Client: The target is a methyltransferase domain-containing protein from Paenibacillus: MTLTSFFRECDPKLKQVVIPLPSFWWSRPYEYAWASQYAQGCVLDAACGISHPFKFWLTEHCDEVHGCDLDPRILSHAAILQDIVVDFGEQEAAWIKQEGYLHRLKLLRADLGMLPYGNESFDTIFCISVFEHLPDAVKPAVMQEFHRTLKGGATLVMTLDYPLANPAFMVQAIQDSGFELKEPHDFSIPEDAITGQGLMCYRLLLTKKPSS

The starting minibinder is: NPEDELREFLRELRYNLEKIRFILLSTGFYDGSEMDDNSRFTFRFYFRIMLREIFRYFRERQLEQ

The predicted pose of the binder on its target:
Amino acid sequence: MTLTSFFRECDPKLKQVVIPLPSFWWSRPYEYAWASQYAQGCVLDAACGISHPFKFWLTEHCDEVHGCDLDPRILSHAAILQDIVVDFGEQEAAWIKQEGYLHRLKLLRADLGMLPYGNESFDTIFCISVFEHLPDAVKPAVMQEFHRTLKGGATLVMTLDYPLANPAFMVQAIQDSGFELKEPHDFSIPEDAITGQGLMCYRLLLTKKPSS
Amino acid sequence: NPEDELREFLRELRYNLEKIRFILLSTGFYDGSEMDDNSRFTFRFYFRIMLREIFRYFRERQLEQ
């Protein structure tokens, strides 16, 4: 079966991920609905953001949740809660604090090209709307670090904004990295592709290649 | 209502500013590094989005007068 890479208006979406998502988050409800299916075991939310709630949701569905971000605010619970106040509201931040989500997470500041984790640590790595924003020069090192830190046969779950990350470029990056698409993808743009800010959003489900 | 509309607009603007912030952090801009061509393109892309959102907000406010 061929998975349509671009998210469509008919695809499942989540209006709430621990807290209600802002309505102008045009793609995240679809991205989170899709990515959540792969939450299991020990996971990494790579470049997890400061206020973004997916990492909190993961703590309810995984055995161990790691999050990393280059932004130094990731090291401060107070800074994270303040960012949630700004983006969602005081009630949402109070709920996150009250329920203890921040104490369930293992958060580190990290450059994705030099992850502070051991080999074969994770069952799933999530890279949600991040990769296309990295400098081109570091993208190979980031893919190598994802490959190194994933367990054998484990999954890299990516979403990307088009045209900021061209699918042809990503196919080549996958071929060079030791990953493969878990199933055939259809990169044609559907008539009902979700759009926002002049962008569309597509998904890639990757696994470590066997050492052939 | 106007207060809720302003708050929503500012949150939308911040959404795009955080993308720019990530680009600047990941390129080493704050340490004096130059952005490569792709990073400059992506930075300009979000900057243009922000300008469109600002113009749209003011245009919609004028139409509601």

Consultant: Every structure and binding outcome here is a computational prediction, not an assay result.

Client: In the binder's first helix, Arg11 packs against target Phe24, Asp87 and Phe88 and hydrogen-bonds to Val86's backbone, while Glu18 pairs with target Arg73. Ser39, in the second helix, grazes target Pro135. After Arg11→Phe/Glu18→Val/Ser39→Phe, is binding more or less avid?

Consultant: Much less avid, the predictions suggest. No reliable pose emerges. Losing Arg11's hydrogen bond and Glu18's salt bridge may contribute, but the replacements cannot be separated.

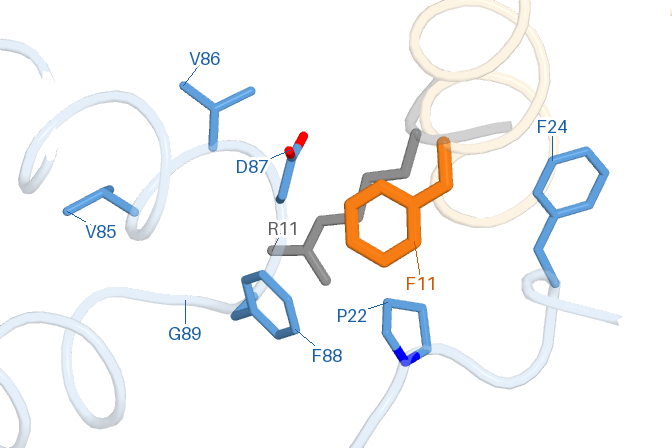
Arg11→Phe by target Phe24, Val86, Asp87 and Phe88, with the old side chain gray, the new orange and the target blue. The close-ups each come from a single predicted structure, whose polar contacts are dashed; the text goes by what most predictions agree on, which may be fewer bonds.

Client: Binder Ser26 brushes target Leu70, His133, Leu134 and Pro135, and second-helix Thr42 rests on target Leu164. Should Ser26→Ala/Thr42→Ile bind worse than the starting design, our reference?

Consultant: No, it should bind better, and it becomes the reference. Ala26 touches the target only lightly, while Ile42 keeps the Leu164 contact. Both replacements remove a hydroxyl beside hydrophobic residues, which may make burial easier.

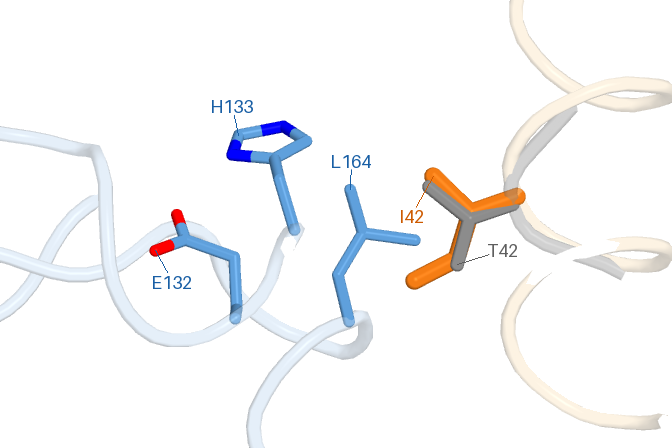
Thr42→Ile with target Glu132, His133 and Leu164.

Client: Binder Glu8 now just grazes target Phe24. Glu18 pairs with target Arg73 but lies near the like-charged Asp71. After Glu8→Ser/Glu18→Gly, how well does it bind?

Consultant: Probably about as well as before, so the reference stays. Neither new residue holds a contact. Glu18's attraction and repulsion may have roughly cancelled.

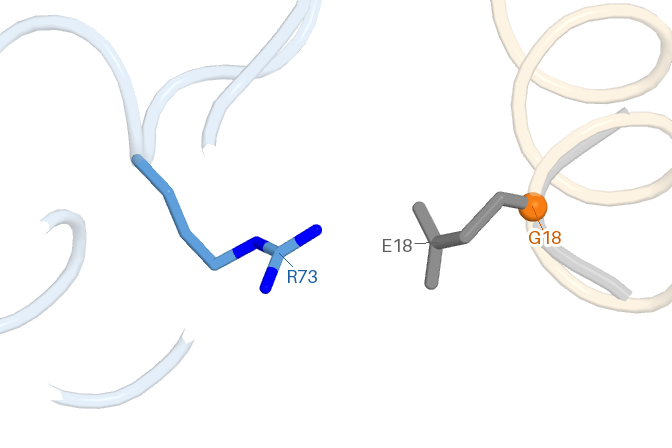
Glu18→Gly with target Arg73.

Client: On the binder, Tyr15 lies against target Phe24 and Trp25, Phe22 against target Ala47, Val130, His133 and Leu134, and second-helix Ile49 against target Gln197. How does Tyr15→Phe/Phe22→Tyr/Ile49→Leu fare?

Consultant: About equally in the predictions, and it is not kept. All three retain their partners, and Phe15 also reaches target Gln197. These conservative replacements may matter little, or may offset one another.

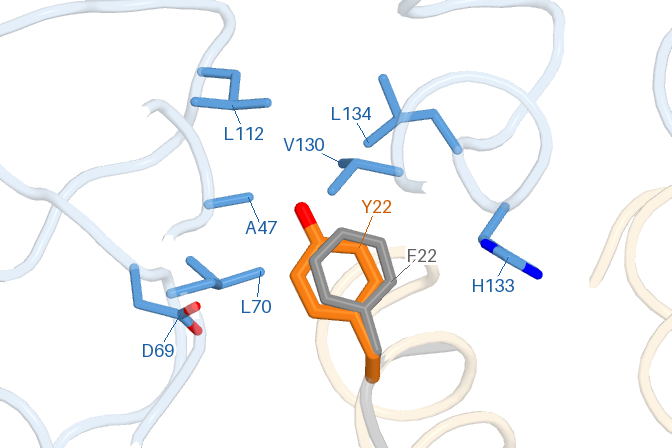
Phe22→Tyr among target Ala47, Val130, His133 and Leu134.

Client: Binder Ala26 sits lightly by target Leu70, Leu134 and Pro135. In the second helix, Tyr46 hydrogen-bonds to target His133 and packs on it and Leu164, while Glu53 has no steady contact. Does Ala26→Met/Tyr46→Val/Glu53→Leu bind more or less avidly?

Consultant: Far less avidly, as modelled. Met26 packs more fully and Leu53 brushes target Gln197, but Val46 loses touch with the target. Valine is probably too short to stand in for tyrosine and cannot supply its hydrogen bond.

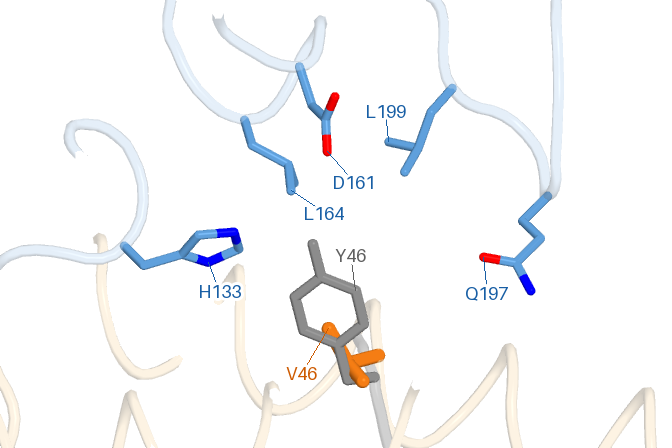
Tyr46→Val near target His133, Asp161 and Leu164.

Client: Binder Asn38, early in the second helix, hydrogen-bonds to target Asp136, and Glu8 skims target Phe24. Should Glu8→Leu/Asn38→Leu bind worse than the reference?

Consultant: Yes, it is predicted to be much worse. Leu8 packs on target Phe24, but Leu38 meets target Asp136 without a hydrogen bond. Covering a carboxylate with hydrocarbon is plausibly costly, and binder Tyr46 also loses its packing on target His133.

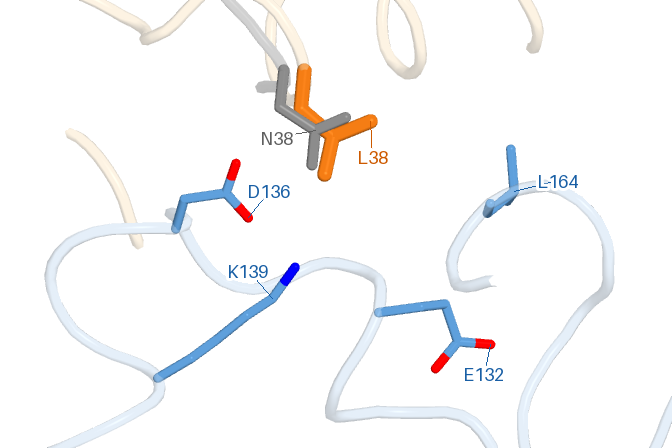
Asn38→Leu near target Glu132, Asp136 and Lys139.

Client: Binder Glu12 leans on target Phe24. Asp36, in the connecting loop, hydrogen-bonds to the backbone of target Asp136 despite their like charges. After Glu12→Phe/Asp36→Tyr, how well does it bind?

Consultant: Probably less well. Phe12 still meets target Phe24, and Tyr36 trades the hydrogen bond for packing on target Pro135 and Ala137. The added rings apparently bring no net benefit, though the cause is unclear.

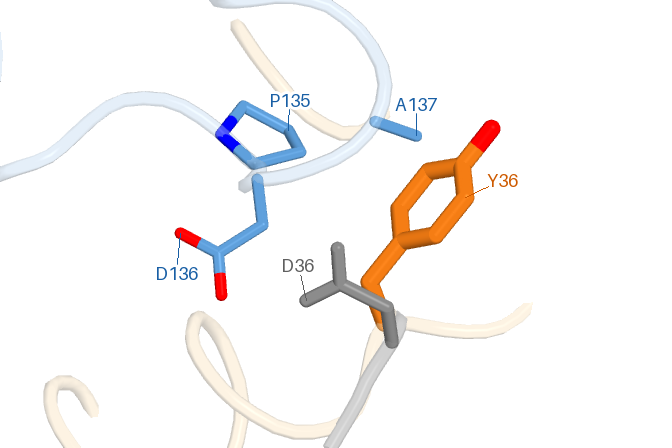
Asp36→Tyr beside target Pro135, Asp136 and Ala137.

Client: Binder Phe22 sits among target Ala47, Val130, His133 and Leu134, whereas Leu24 and Phe47, one on each helix, make no steady target contact. How does Phe22→Tyr/Leu24→Gln/Phe47→Gln fare?

Consultant: It fares better in the predictions and becomes the reference. Tyr22 keeps those partners except His133, neither glutamine engages the target, and binder Asp36 loses its hydrogen bond. The contacts don't explain the gain; shedding hydrophobic groups away from the interface might help.

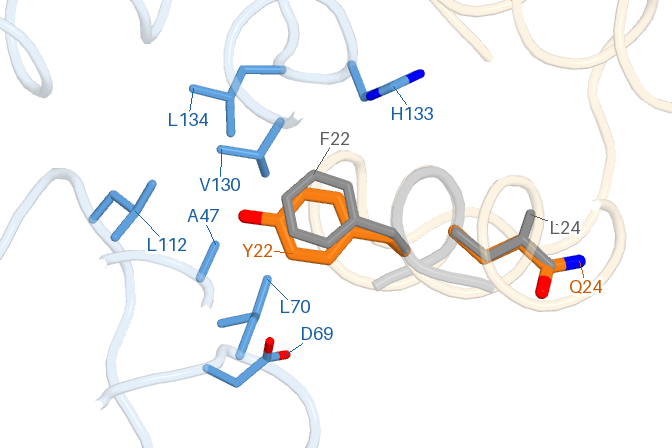
Phe22→Tyr and Leu24→Gln, with target Ala47, Val130, His133 and Leu134.

Client: Binder Phe9, in the first helix, and Glu34, in the loop, have no lasting target contact. After Phe9→Leu/Glu34→Asp, is binding more or less avid?

Consultant: Apparently neither; predicted binding is about unchanged, and the reference stands. Both remain off the interface and keep their chemical character, which probably explains it.

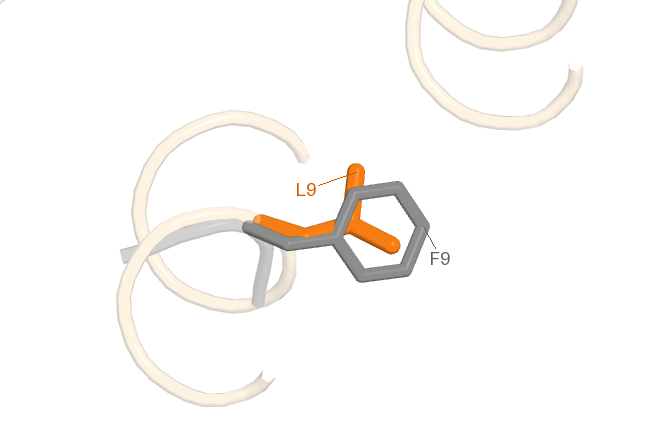
Phe9→Leu, with no target residue near enough to draw.

Client: Binder Arg11 lies against target Phe24, Val86, Asp87 and Phe88. Arg14 forms salt bridges with target Asp83 and Asp87, and Arg21 with target Asp71. Should Arg11→Lys/Arg14→Asn/Arg21→Gln bind worse than the reference?

Consultant: Yes, far worse by prediction, with no dependable pose. Asparagine and glutamine cannot form salt bridges, and lysine lacks arginine's flat, hydrogen-bonding head. These acidic residues seem to need the arginines, though no single one is shown to be essential.

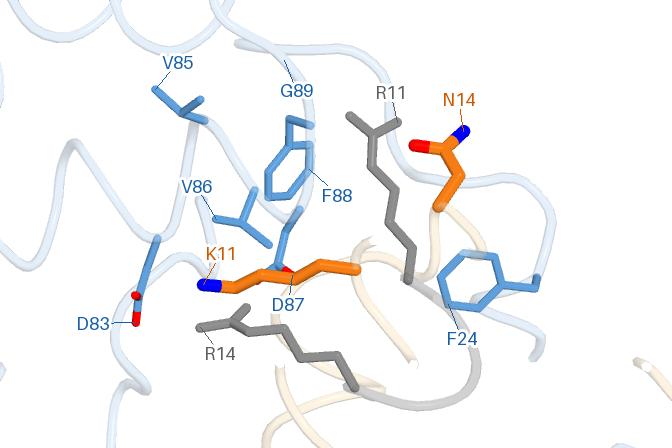
Arg11→Lys and Arg14→Asn, laid onto the earlier pose, near target Phe24, Asp83 and Asp87.

Client: Binder Tyr15 contacts target Phe24 and Trp25, and Ile49 contacts target Gln197. After Tyr15→Phe/Ile49→Leu on the current reference, how well does it bind?

Consultant: Probably less well. Both keep their partners and Phe15 adds target Gln197, but binder Tyr46 stops packing on target His133. The pair looked neutral when introduced with Phe22→Tyr, so that replacement may have masked a cost, or the background may matter.

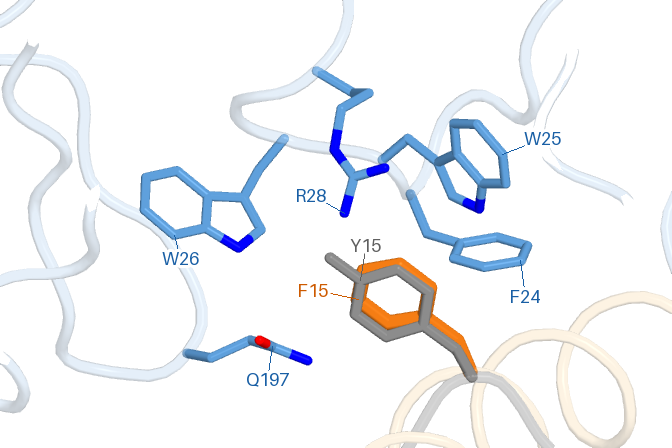
Tyr15→Phe near target Phe24, Trp25 and Gln197.

Client: Next to binder Tyr15, with its aromatic partners, Asn16 hydrogen-bonds to target Gln197. How does Tyr15→Phe/Asn16→Ile fare?

Consultant: It is predicted to fare worse. Phe15 packs on target Phe24, Trp25 and Gln197, while Ile16 only grazes Gln197. The lost hydrogen bond is a plausible cause, but Phe15 may share the blame.

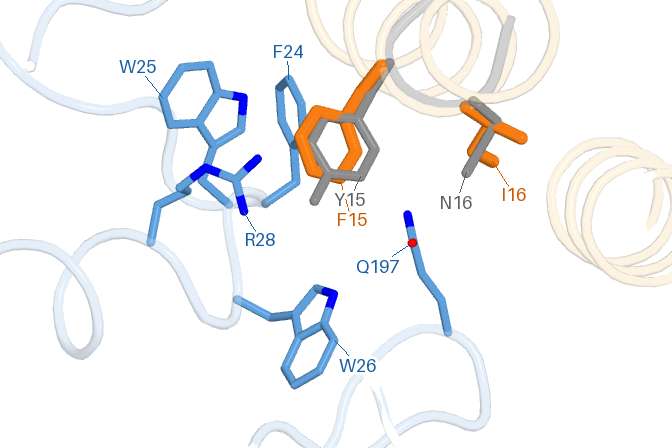
Tyr15→Phe and Asn16→Ile near target Phe24, Trp25 and Gln197.

Client: Binder Glu8 skims target Phe24, Tyr46 engages target His133 and Leu164, and Ile49 meets target Gln197. Does Glu8→Thr/Tyr46→His/Ile49→Leu bind more or less avidly?

Consultant: Much less avidly, the modelling indicates. Thr8 makes no steady contact, and Leu49 stays on target Gln197, although binder Asn16 loses its bond there. His46 hydrogen-bonds to target His133 but loses tyrosine's packing, suggesting that the bond alone is not enough.

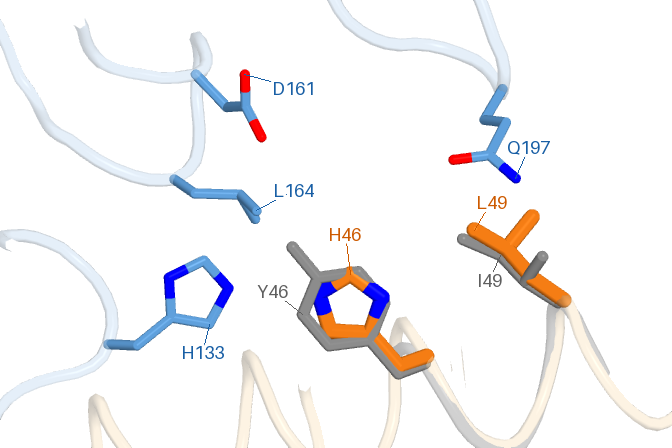
Tyr46→His and Ile49→Leu near target His133, Leu164 and Gln197.

Client: Binder Glu12 rests on target Phe24, Arg14 bridges target Asp83 and Asp87, and Thr27 brushes target Pro135. Should Glu12→Leu/Arg14→Gly/Thr27→Asp bind worse than the reference?

Consultant: Yes, it should be far worse, and no credible pose is found. Glycine gives up both salt bridges and may loosen the helix. Both mutants lacking Arg14 lose the pose, which implicates it without isolating it.

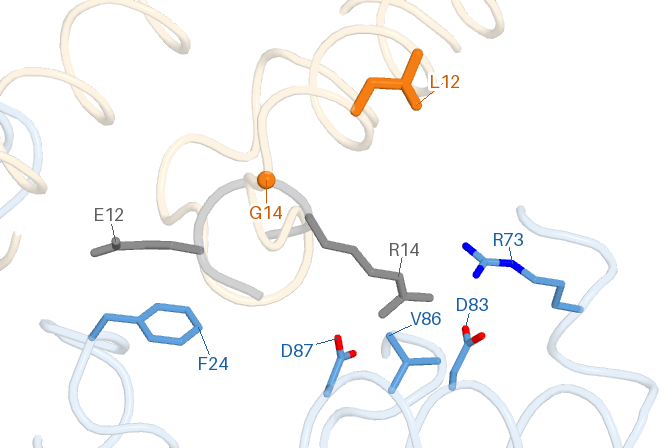
Arg14→Gly and Glu12→Leu, laid onto the earlier pose, near target Phe24, Asp83 and Asp87.

Client: Binder Phe45, in the second helix, packs against target Leu199, while Glu8 is just within reach of target Phe24. After Glu8→Tyr/Phe45→Leu, how well does it bind?

Consultant: Probably much less well. Tyr8 packs on target Phe24 and hydrogen-bonds to target Ser23, but Leu45 only brushes target Leu164 and Leu199. Binder Asn38 also loses its bond to target Asp136. The smaller side chain may seat the second helix poorly, or Tyr8 may shift the binder.

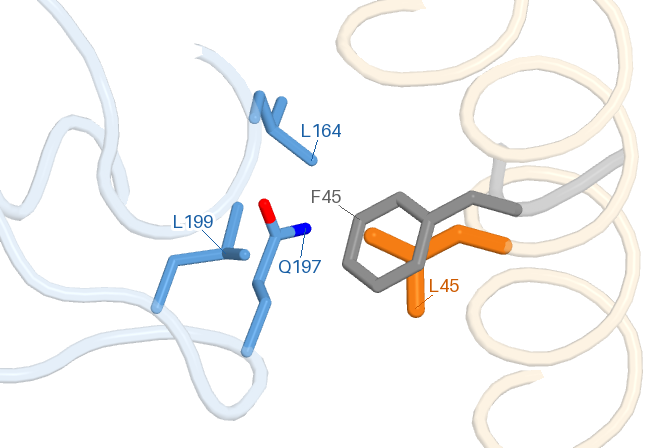
Phe45→Leu near target Leu164, Gln197 and Leu199.

Client: In the binder's second helix, Arg40 has no steady target contact and Ile49 lies on target Gln197. How does Arg40→Lys/Ile49→Leu fare?

Consultant: Worse, according to the predictions. Lys40 stays clear of the target and Leu49 still meets Gln197, so the contacts offer little explanation. Leucine's different branching may fit less well, but it is never tried alone.

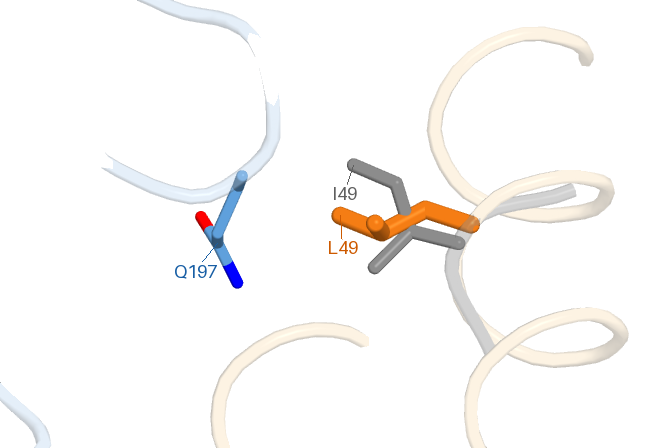
Ile49→Leu with target Gln197.

Client: Which design is best overall, and what does this target want?

Consultant: The best predicted binder carries Phe22→Tyr/Leu24→Gln/Ser26→Ala/Thr42→Ile/Phe47→Gln and has a confidently modelled interface: NPEDELREFLRELRYNLEKIRYIQLATGFYDGSEMDDNSRFIFRFYQRIMLREIFRYFRERQLEQ

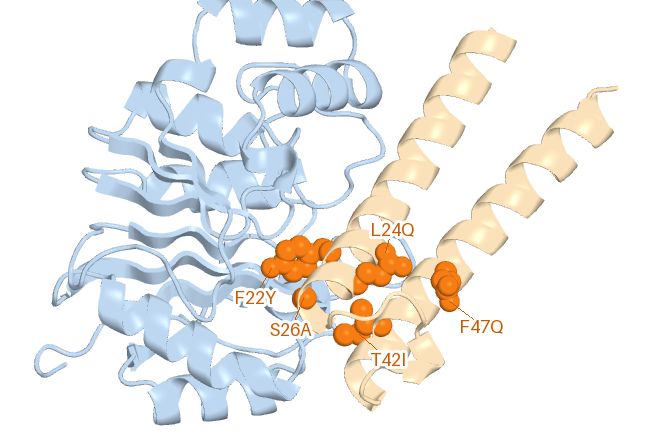
The final complex, target pale blue and binder pale orange, with side chains that differ from the start as orange spheres.

Consultant: On the binder's first helix, the predictions favor arginines at 11, 14 and 21, facing target Asp87, Asp83 and Asp71. They favor Tyr15 against target Phe24 and Trp25, Asn16 bonding to target Gln197, and an aromatic ring at 22 by target Ala47, Val130 and Leu134.

On the second helix, they favor Asn38 for target Asp136, hydrophobic Ile42 and Phe45 for target Leu164 and Leu199, Ile49 by target Gln197, and Tyr46 to both pack and hydrogen-bond at target His133.

They argue against removing the arginines, shrinking binder residues 45 or 46, or swapping hydrogen-bonding asparagines for hydrocarbon. Extra packing at binder positions 8 and 26 does not rescue such mutants. Since replacements always come in groups, each single-position preference remains an inference.